Q: What is the target?

A: It is a uracil DNA glycosylase superfamily protein from Bowdeniella, possibly just one domain of it.

Target sequence: MTTSVPFSVYQWMRANRAEVASWAVWENPPEVLDPDSQLTTAGVGEVGFFETPTEDDYLAGVGQALQRDIVLVGLNPAGRQDKTGRVVRDVRTFGCFHDTSSVTKDHRLRAVAYHWGLWGGFIVDLDTITVETSSKVAEEKLKSDAKHRDICAQLLDETLGHLEPPRHATVVFLGGSVGDLVEKKQEFRTVFEKYFDSPGVTIWHYSHRDGLNARICNATKVLGSRQDPSGLWVPGRTDRP

Q: And where is the site for this 66-residue starting minibinder? MPYEEFEKAFKEEYGEEKFEELKEIAKENGLKKAVKYFKKYQEKKGIKDNYAIIAFLLIMNRNYFR

A model of the two together, with the target as the first chain:
Amino acid sequence: MTTSVPFSVYQWMRANRAEVASWAVWENPPEVLDPDSQLTTAGVGEVGFFETPTEDDYLAGVGQALQRDIVLVGLNPAGRQDKTGRVVRDVRTFGCFHDTSSVTKDHRLRAVAYHWGLWGGFIVDLDTITVETSSKVAEEKLKSDAKHRDICAQLLDETLGHLEPPRHATVVFLGGSVGDLVEKKQEFRTVFEKYFDSPGVTIWHYSHRDGLNARICNATKVLGSRQDPSGLWVPGRTDRP
Amino acid sequence: MPYEEFEKAFKEEYGEEKFEELKEIAKENGLKKAVKYFKKYQEKKGIKDNYAIIAFLLIMNRNYFR
Repeated sequence: MTTSVPFSVYQWMRANRAEVASWAVWENPPEVLDPDSQLTTAGVGEVGFFETPTEDDYLAGVGQALQRDIVLVGLNPAGRQDKTGRVVRDVRTFGCFHDTSSVTKDHRLRAVAYHWGLWGGFIVDLDTITVETSSKVAEEKLKSDAKHRDICAQLLDETLGHLEPPRHATVVFLGGSVGDLVEKKQEFRTVFEKYFDSPGVTIWHYSHRDGLNARICNATKVLGSRQDPSGLWVPGRTDRP
Repeated sequence: MPYEEFEKAFKEEYGEEKFEELKEIAKENGLKKAVKYFKKYQEKKGIKDNYAIIAFLLIMNRNYFR
């Protein structure tokens, strides 16, 4: 029960990281995770439930789902081209990872979080500065530019310091590039060792062609027993604590 | 809760004895050592299952290291 996110931590994240971090809570998660299912994008872009102007609104709403002992780590914020061709970031509060575009595949992350016990976790990228439509460009900069890595690591250190995760928190790296960077680059490795006793675990990035859910469903019987996350708080559901 | 179901399912798949061994390693030697051992065990059985590792870490996080 020490895993809940205090309103003060939520407020700091909203004030300081709203455009570059988020939480693993979405509208309309799929009720079934099936390797052959076509996952809808409906609801994945809804962020209104993050609007919690008071502590009472927070505790009655999204605060029921948020957990600081689960941390999902991506590479960089997704960039989008506006109508003039410029690459811009999503400026909505906690809009990262909540993109309705089928290209970003955020609806697959929703499905994984809901069915694999990661719901409500904190989501942050290694690089909160670079806005790119290509993860390859972002990855290459992180590999080659030590000054850039140091700045990103300092920002991540500040973020995790405010989150105050328990040392035994579960850390999931979203894609092999993230896991490799944390393992091989001192700037990132030092930050993760500062906050976590547990190793991060790399999974396939949810945008991968082979599909995350197909790999999950073909794994152990543990996957087959993930039948119904009905105890989780979901926005827009008539759930009464 | 999902985590109680994770523990039950994990024990059904890997056996209660293996789970208790992994738990003991995690408590005595740390989560990094337990995961390293579990990865080696999976390799011996011809398995590569990072989701089972996540399940183990969630079980330890929520049920035993609170």

A: The site spans the target's strand residues Ile70, Thr170, Val172 and Val201 to Ile203, loops bearing Asp69, Gly117, His168 and Pro199, and a neighbouring helix. All structures and outcomes here are computed predictions, and real binding may differ.

Q: What happens when the binder takes p.Phe6Gln, p.Leu57Thr and p.Asn61Ala?

A: The combination is predicted to be strongly deleterious, and the variant cannot be placed reliably. Phe6 originally lies against the target's Gly117, Leu57 only grazes the site, and Asn61 hydrogen-bonds to the target's Asp69, His168 and Thr170. Alanine cannot form those side-chain bonds, but no single substitution can be blamed.

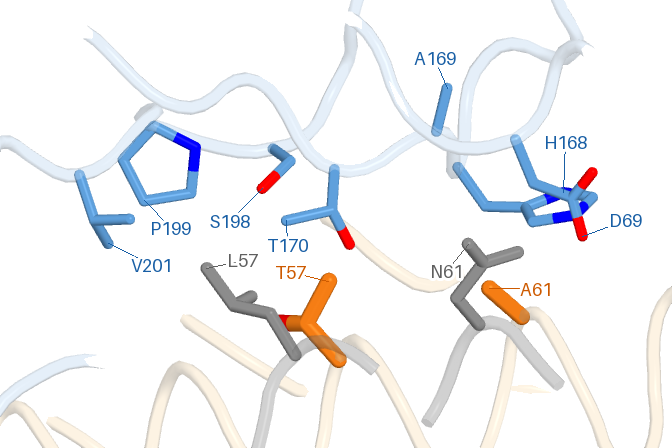
Binder p.Asn61Ala and p.Leu57Thr appear with old side chains gray, new ones orange, and target residues including Asp69, His168 and Thr170 blue. Each close-up shows one of several predicted models, with close polar atoms joined by dashes; some don't hold up in repeat predictions, and the text doesn't count them.

Q: What about p.Ile54Asn, in the binder's fourth helix?

A: This is a far poorer predicted binder, with no dependable placement. Ile54 rests on the target's Val172 and Val201, a nonpolar surface that probably leaves an amide without hydrogen-bond partners.

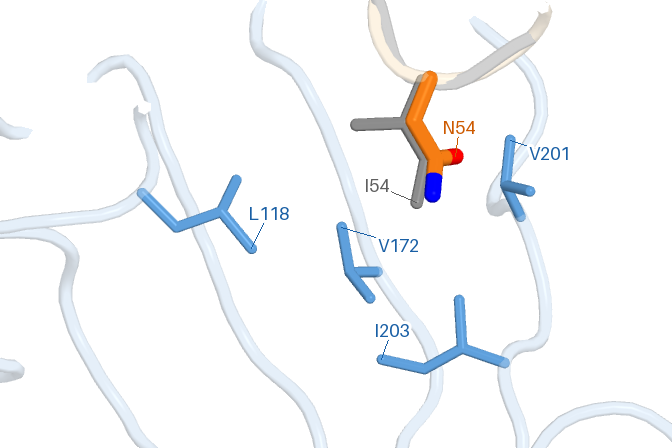
Binder p.Ile54Asn is overlaid on the earlier pose, near target Val172 and Val201.

Q: And p.Ile54Val?

A: It is predicted to be beneficial and becomes the running best. Valine keeps both target contacts, while the binder's Glu5 reaches the target's Arg226. A smaller, still hydrophobic side chain may let the helix settle more comfortably.

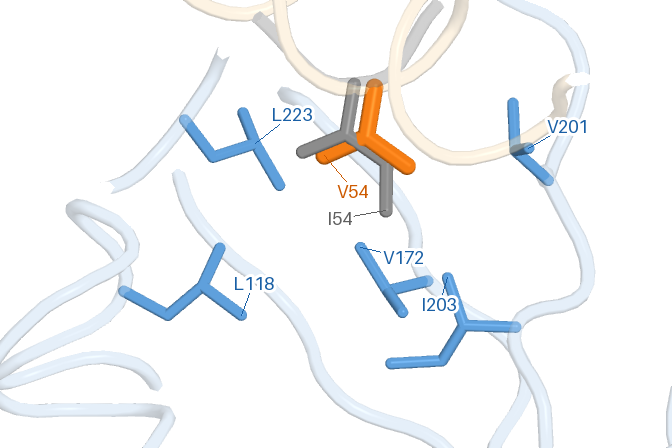
Binder p.Ile54Val is shown with target Val172 and Val201.

Q: How does p.Arg62Tyr fare, further along that helix?

A: It is a poorer predicted binder than the running best. Tyrosine retains a hydrogen bond to the target's Gln67 and touches Thr2 and Asp69, but gives up the salt bridge to Asp69. The binder's Arg66 takes up that pairing, yet its Asn61 loses hold of Asp69. A positive charge at 62 seems to help organise this corner.

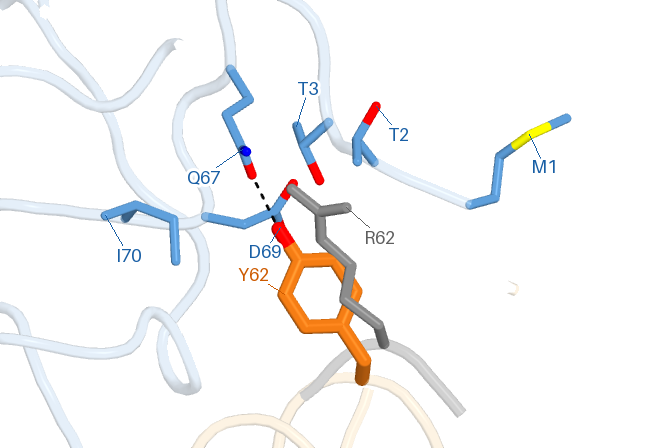
Binder p.Arg62Tyr is shown with target Thr2, Gln67 and Asp69.

Q: What of p.Lys32Asp in the third helix, with p.Phe65Ile in the tail?

A: The pair is predicted to be strongly deleterious. Position 32 still meets the target's Pro199, and position 65 its His168, though the backbone hydrogen bond to that histidine goes. The binder's Tyr51, Ala55 and Asn61 also lose contacts. Either a negative charge near the target's Glu193 and Asp197 or the missing aromatic ring could contribute.

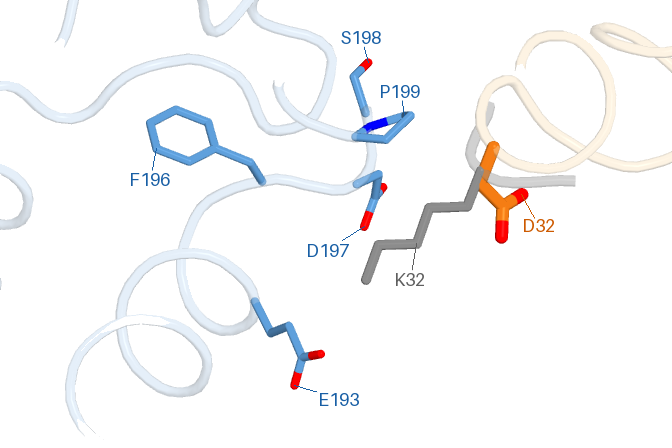
Binder p.Lys32Asp is shown with target Glu193, Asp197 and Pro199.

Q: What does p.Leu58Ile do in the fourth helix?

A: The prediction is deleterious. Leucine nestles against the target's Ile70, Leu118 and Thr170; isoleucine keeps Thr170 and touches Gly117, but misses the two hydrophobic residues. Branching closer to the backbone probably gives the wrong shape for this hollow.

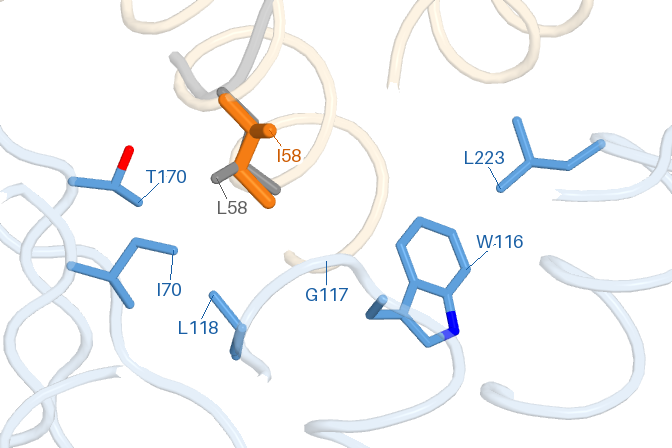
Binder p.Leu58Ile is shown with target Ile70, Gly117, Leu118 and Thr170.

Q: And p.Ala9Ile, p.Tyr51Arg and p.Val54Glu together?

A: They give a much poorer predicted binder, whose position is uncertain. In the running best, Ala9 touches the target's Val222, Tyr51 lies among its Trp116, Ile203, Ala219 and Leu223, and Val54 covers its Val172 and Val201. Burying charges on this oily surface is probably costly, although the individual effects cannot be separated.

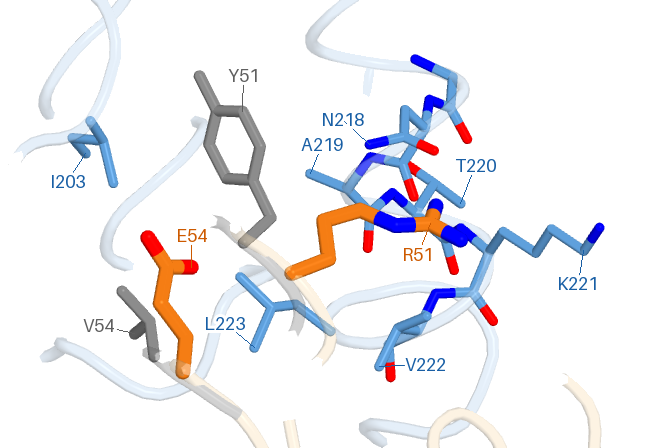
Binder p.Tyr51Arg and p.Val54Glu are overlaid on the earlier pose, near target Ile203, Ala219 and Leu223.

Q: What comes of p.Pro2Ile and p.Glu13Phe, in the first helix?

A: Together they are predicted to be beneficial, and both enter the running best. Pro2 only brushes the target's Gln227, whereas Ile2 rests against its Pro229. Phe13 gives up glutamate's salt bridge to the target's Lys221 but stays against Val222. Extra nonpolar surface may suit this edge, though neither substitution earns the credit alone.

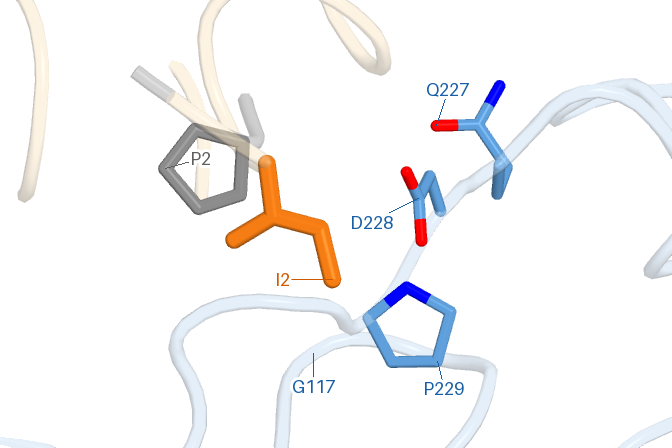
Binder p.Pro2Ile is shown with target Gln227 and Pro229.

Q: How about p.Lys32Asn with p.Phe65Met?

A: This variant is a far poorer predicted binder. Asn32 keeps the target's Pro199, loses Ser198 and gains a hydrogen bond to the Asp197 backbone, while Met65 still touches the target's His168. The binder's Ala55 parts from the target's Leu223. These modest changes hardly explain so large a drop, but again the lysine and the ring are removed together.

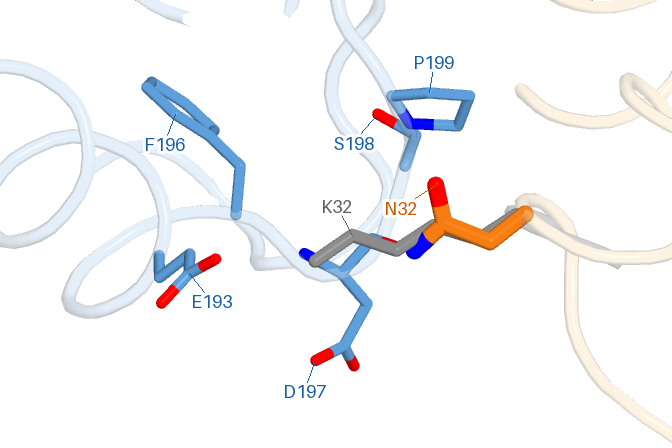
Binder p.Lys32Asn is shown with target Asp197, Ser198 and Pro199.

Q: What about p.Phe10Asp in the first helix, with p.Arg66Met at the C-terminus?

A: They are predicted to be highly deleterious. Both original residues only skim the target; Asp10 does likewise, and Met66 settles against the target's His168. The binder moves, gaining some contacts while its Tyr3 leaves the target's Gly117 and its Phe6 leaves Leu223. Phe10 may support the binder's own core, a role aspartate would fill badly.

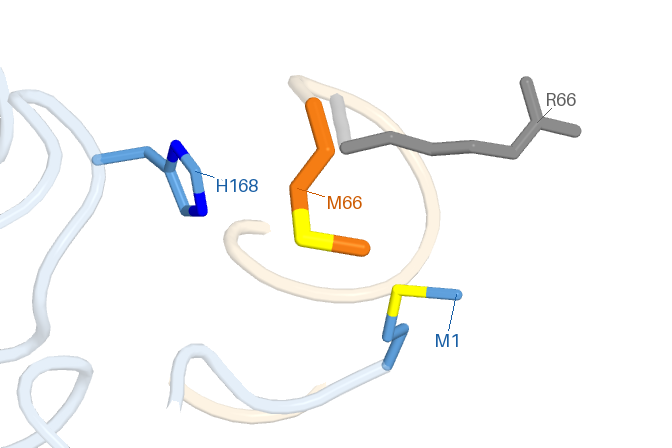
Binder p.Arg66Met appears near target His168, with the old binder overlaid on the new pose.

Q: And p.Phe6Leu with p.Phe65Pro?

A: The result is a much poorer predicted binder. Phe6 spans the target's Trp116, Gly117 and Leu223, but leucine reaches only Leu223. Pro65 lets go of the target's His168, and the binder's Asn61 loses its hydrogen bonds to Asp69. Lost coverage at either end of the binder could be responsible.

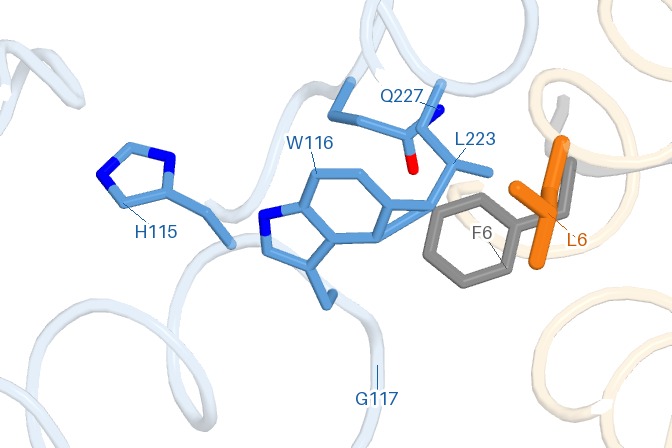
Binder p.Phe6Leu is shown with target Trp116, Gly117 and Leu223.

Q: What happens with p.Met1Asn, p.Phe6Thr and p.Asn61Thr?

A: The trio is predicted to be strongly deleterious. Position 1 contributes little contact either way. Thr6 exchanges the ring's broad packing for a hydrogen bond to the target's Gln227. Thr61 bonds to the target's Thr170 and His168 backbone, but no longer to Asp69. The shorter side chains probably cannot match the originals' reach.

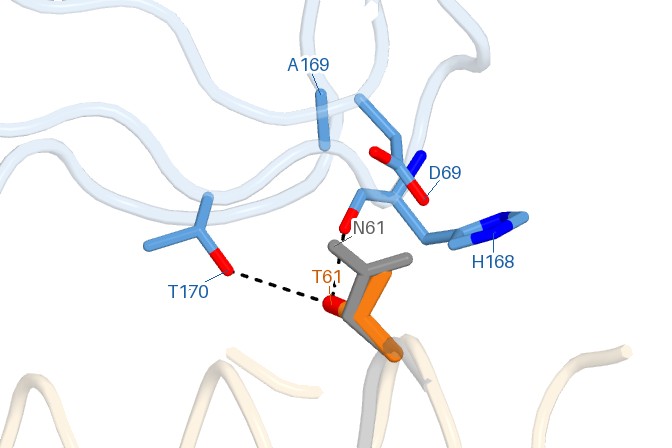
Binder p.Asn61Thr is shown with target Asp69, His168 and Thr170.

Q: How do p.Tyr51Met and p.Asn61Gln fare?

A: They make a far poorer predicted binder. It sits differently, with Met51 touching the target's Ile216 in place of Trp116, Ile203 and Ala219, and Gln61 making no lasting contact. Glutamine's extra carbon may put its amide out of register with the target's Asp69, His168 and Thr170, though this pair cannot establish that.

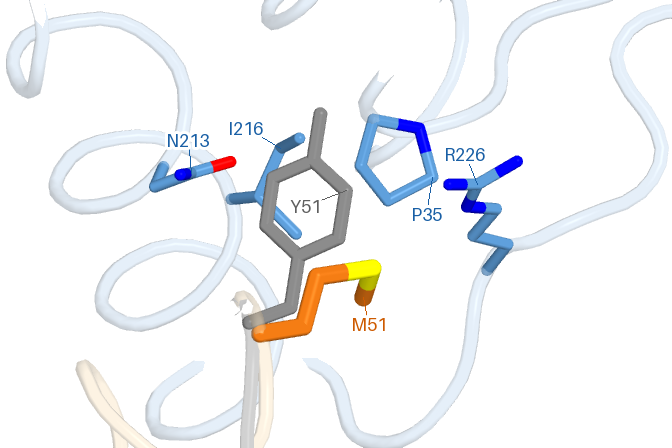
Binder p.Tyr51Met appears near target Ile216, with the old binder overlaid on the new pose.

Q: What about p.Tyr37Arg, p.Tyr51Met and p.Arg62Lys?

A: This is a better predicted binder, and all three pass into the running best. Position 37, in the third helix, stays clear of the target. Met51 keeps the target's Trp116, Ile203 and Ala219 and adds Ile216, while Lys62 preserves the Gln67 hydrogen bond and Asp69 salt bridge. The credit is shared, but methionine evidently can fit, which casts suspicion on p.Asn61Gln in the previous variant.

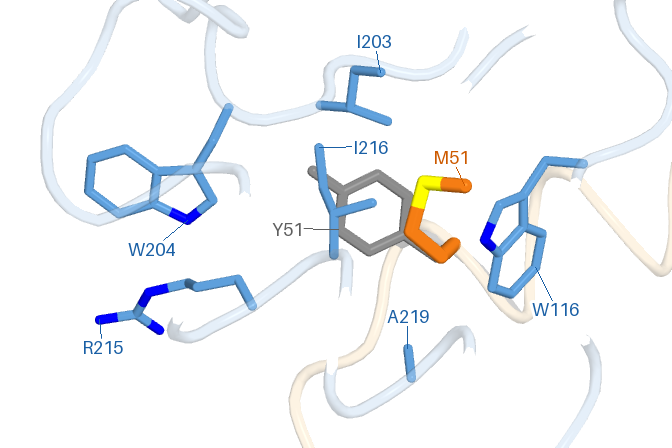
Binder p.Tyr51Met is shown with target Trp116, Ile203, Ile216 and Ala219.

Q: What does p.Ile53Glu do in the fourth helix?

A: It is predicted to be neutral, so the running best keeps isoleucine. Both side chains touch the target's Val201. Position 53 probably lies at the rim, where a carboxylate can remain in water.

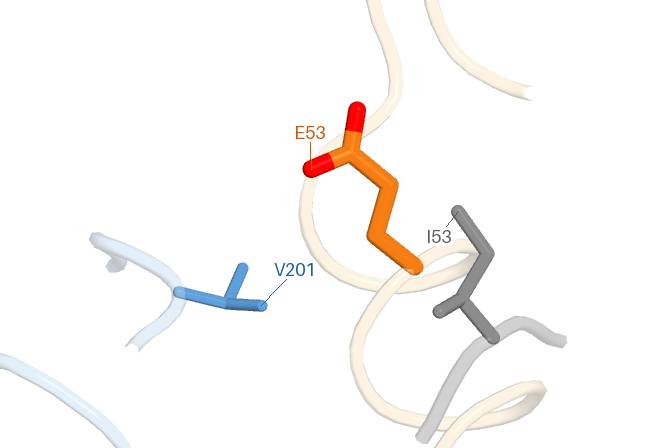
Binder p.Ile53Glu is shown with target Val201.

Q: And p.Lys8Ser, in the first helix?

A: The prediction is again neutral, and lysine stays. Neither side chain engages the target consistently, which fits the lack of effect.

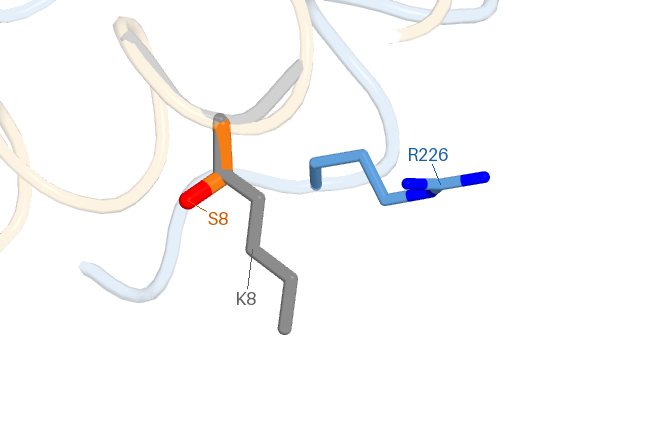
Binder p.Lys8Ser is shown with target Arg226.

Q: Which design is best overall?

A: It carries p.Pro2Ile, p.Glu13Phe, p.Tyr37Arg, p.Tyr51Met, p.Ile54Val and p.Arg62Lys. It is a far better predicted binder than the start, with a confidently modelled interface.

Final sequence: MIYEEFEKAFKEFYGEEKFEELKEIAKENGLKKAVKRFKKYQEKKGIKDNMAIVAFLLIMNKNYFR

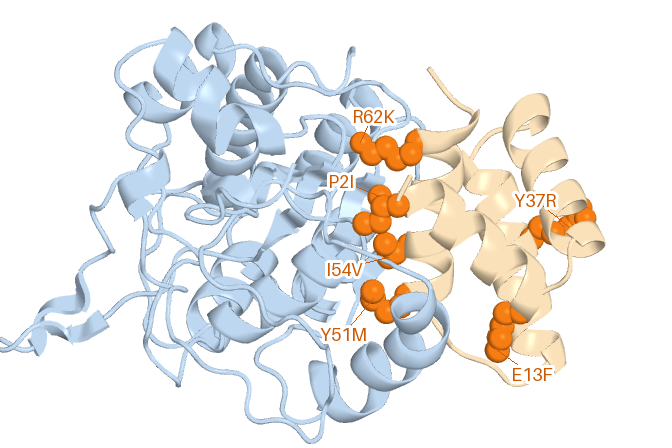
The final complex shows the target in pale blue, the binder in pale orange and the substituted side chains as orange spheres.

Q: So what does this target want from a binder?

A: The predictions favor a fourth helix with a closely fitted hydrophobic face: valine at 54 against the target's Val172 and Val201, leucine at 58 reaching its Ile70 and Leu118, and methionine or tyrosine at 51 by its Trp116 and Ile203. Beside this, they favor Asn61 for hydrogen bonds to the target's Asp69, His168 and Thr170, and lysine or arginine at 62 to pair with Asp69.

Evidence from combined substitutions also supports nonpolar residues at binder positions 2 and 13, and keeping Phe6, Phe10, Lys32 and Phe65. Positions 8 and 53 appear tolerant. The changes to avoid, by these predictions, are polar side chains at 54, isoleucine at 58, loss of the positive charge at 62 and, less certainly, any replacement of Asn61.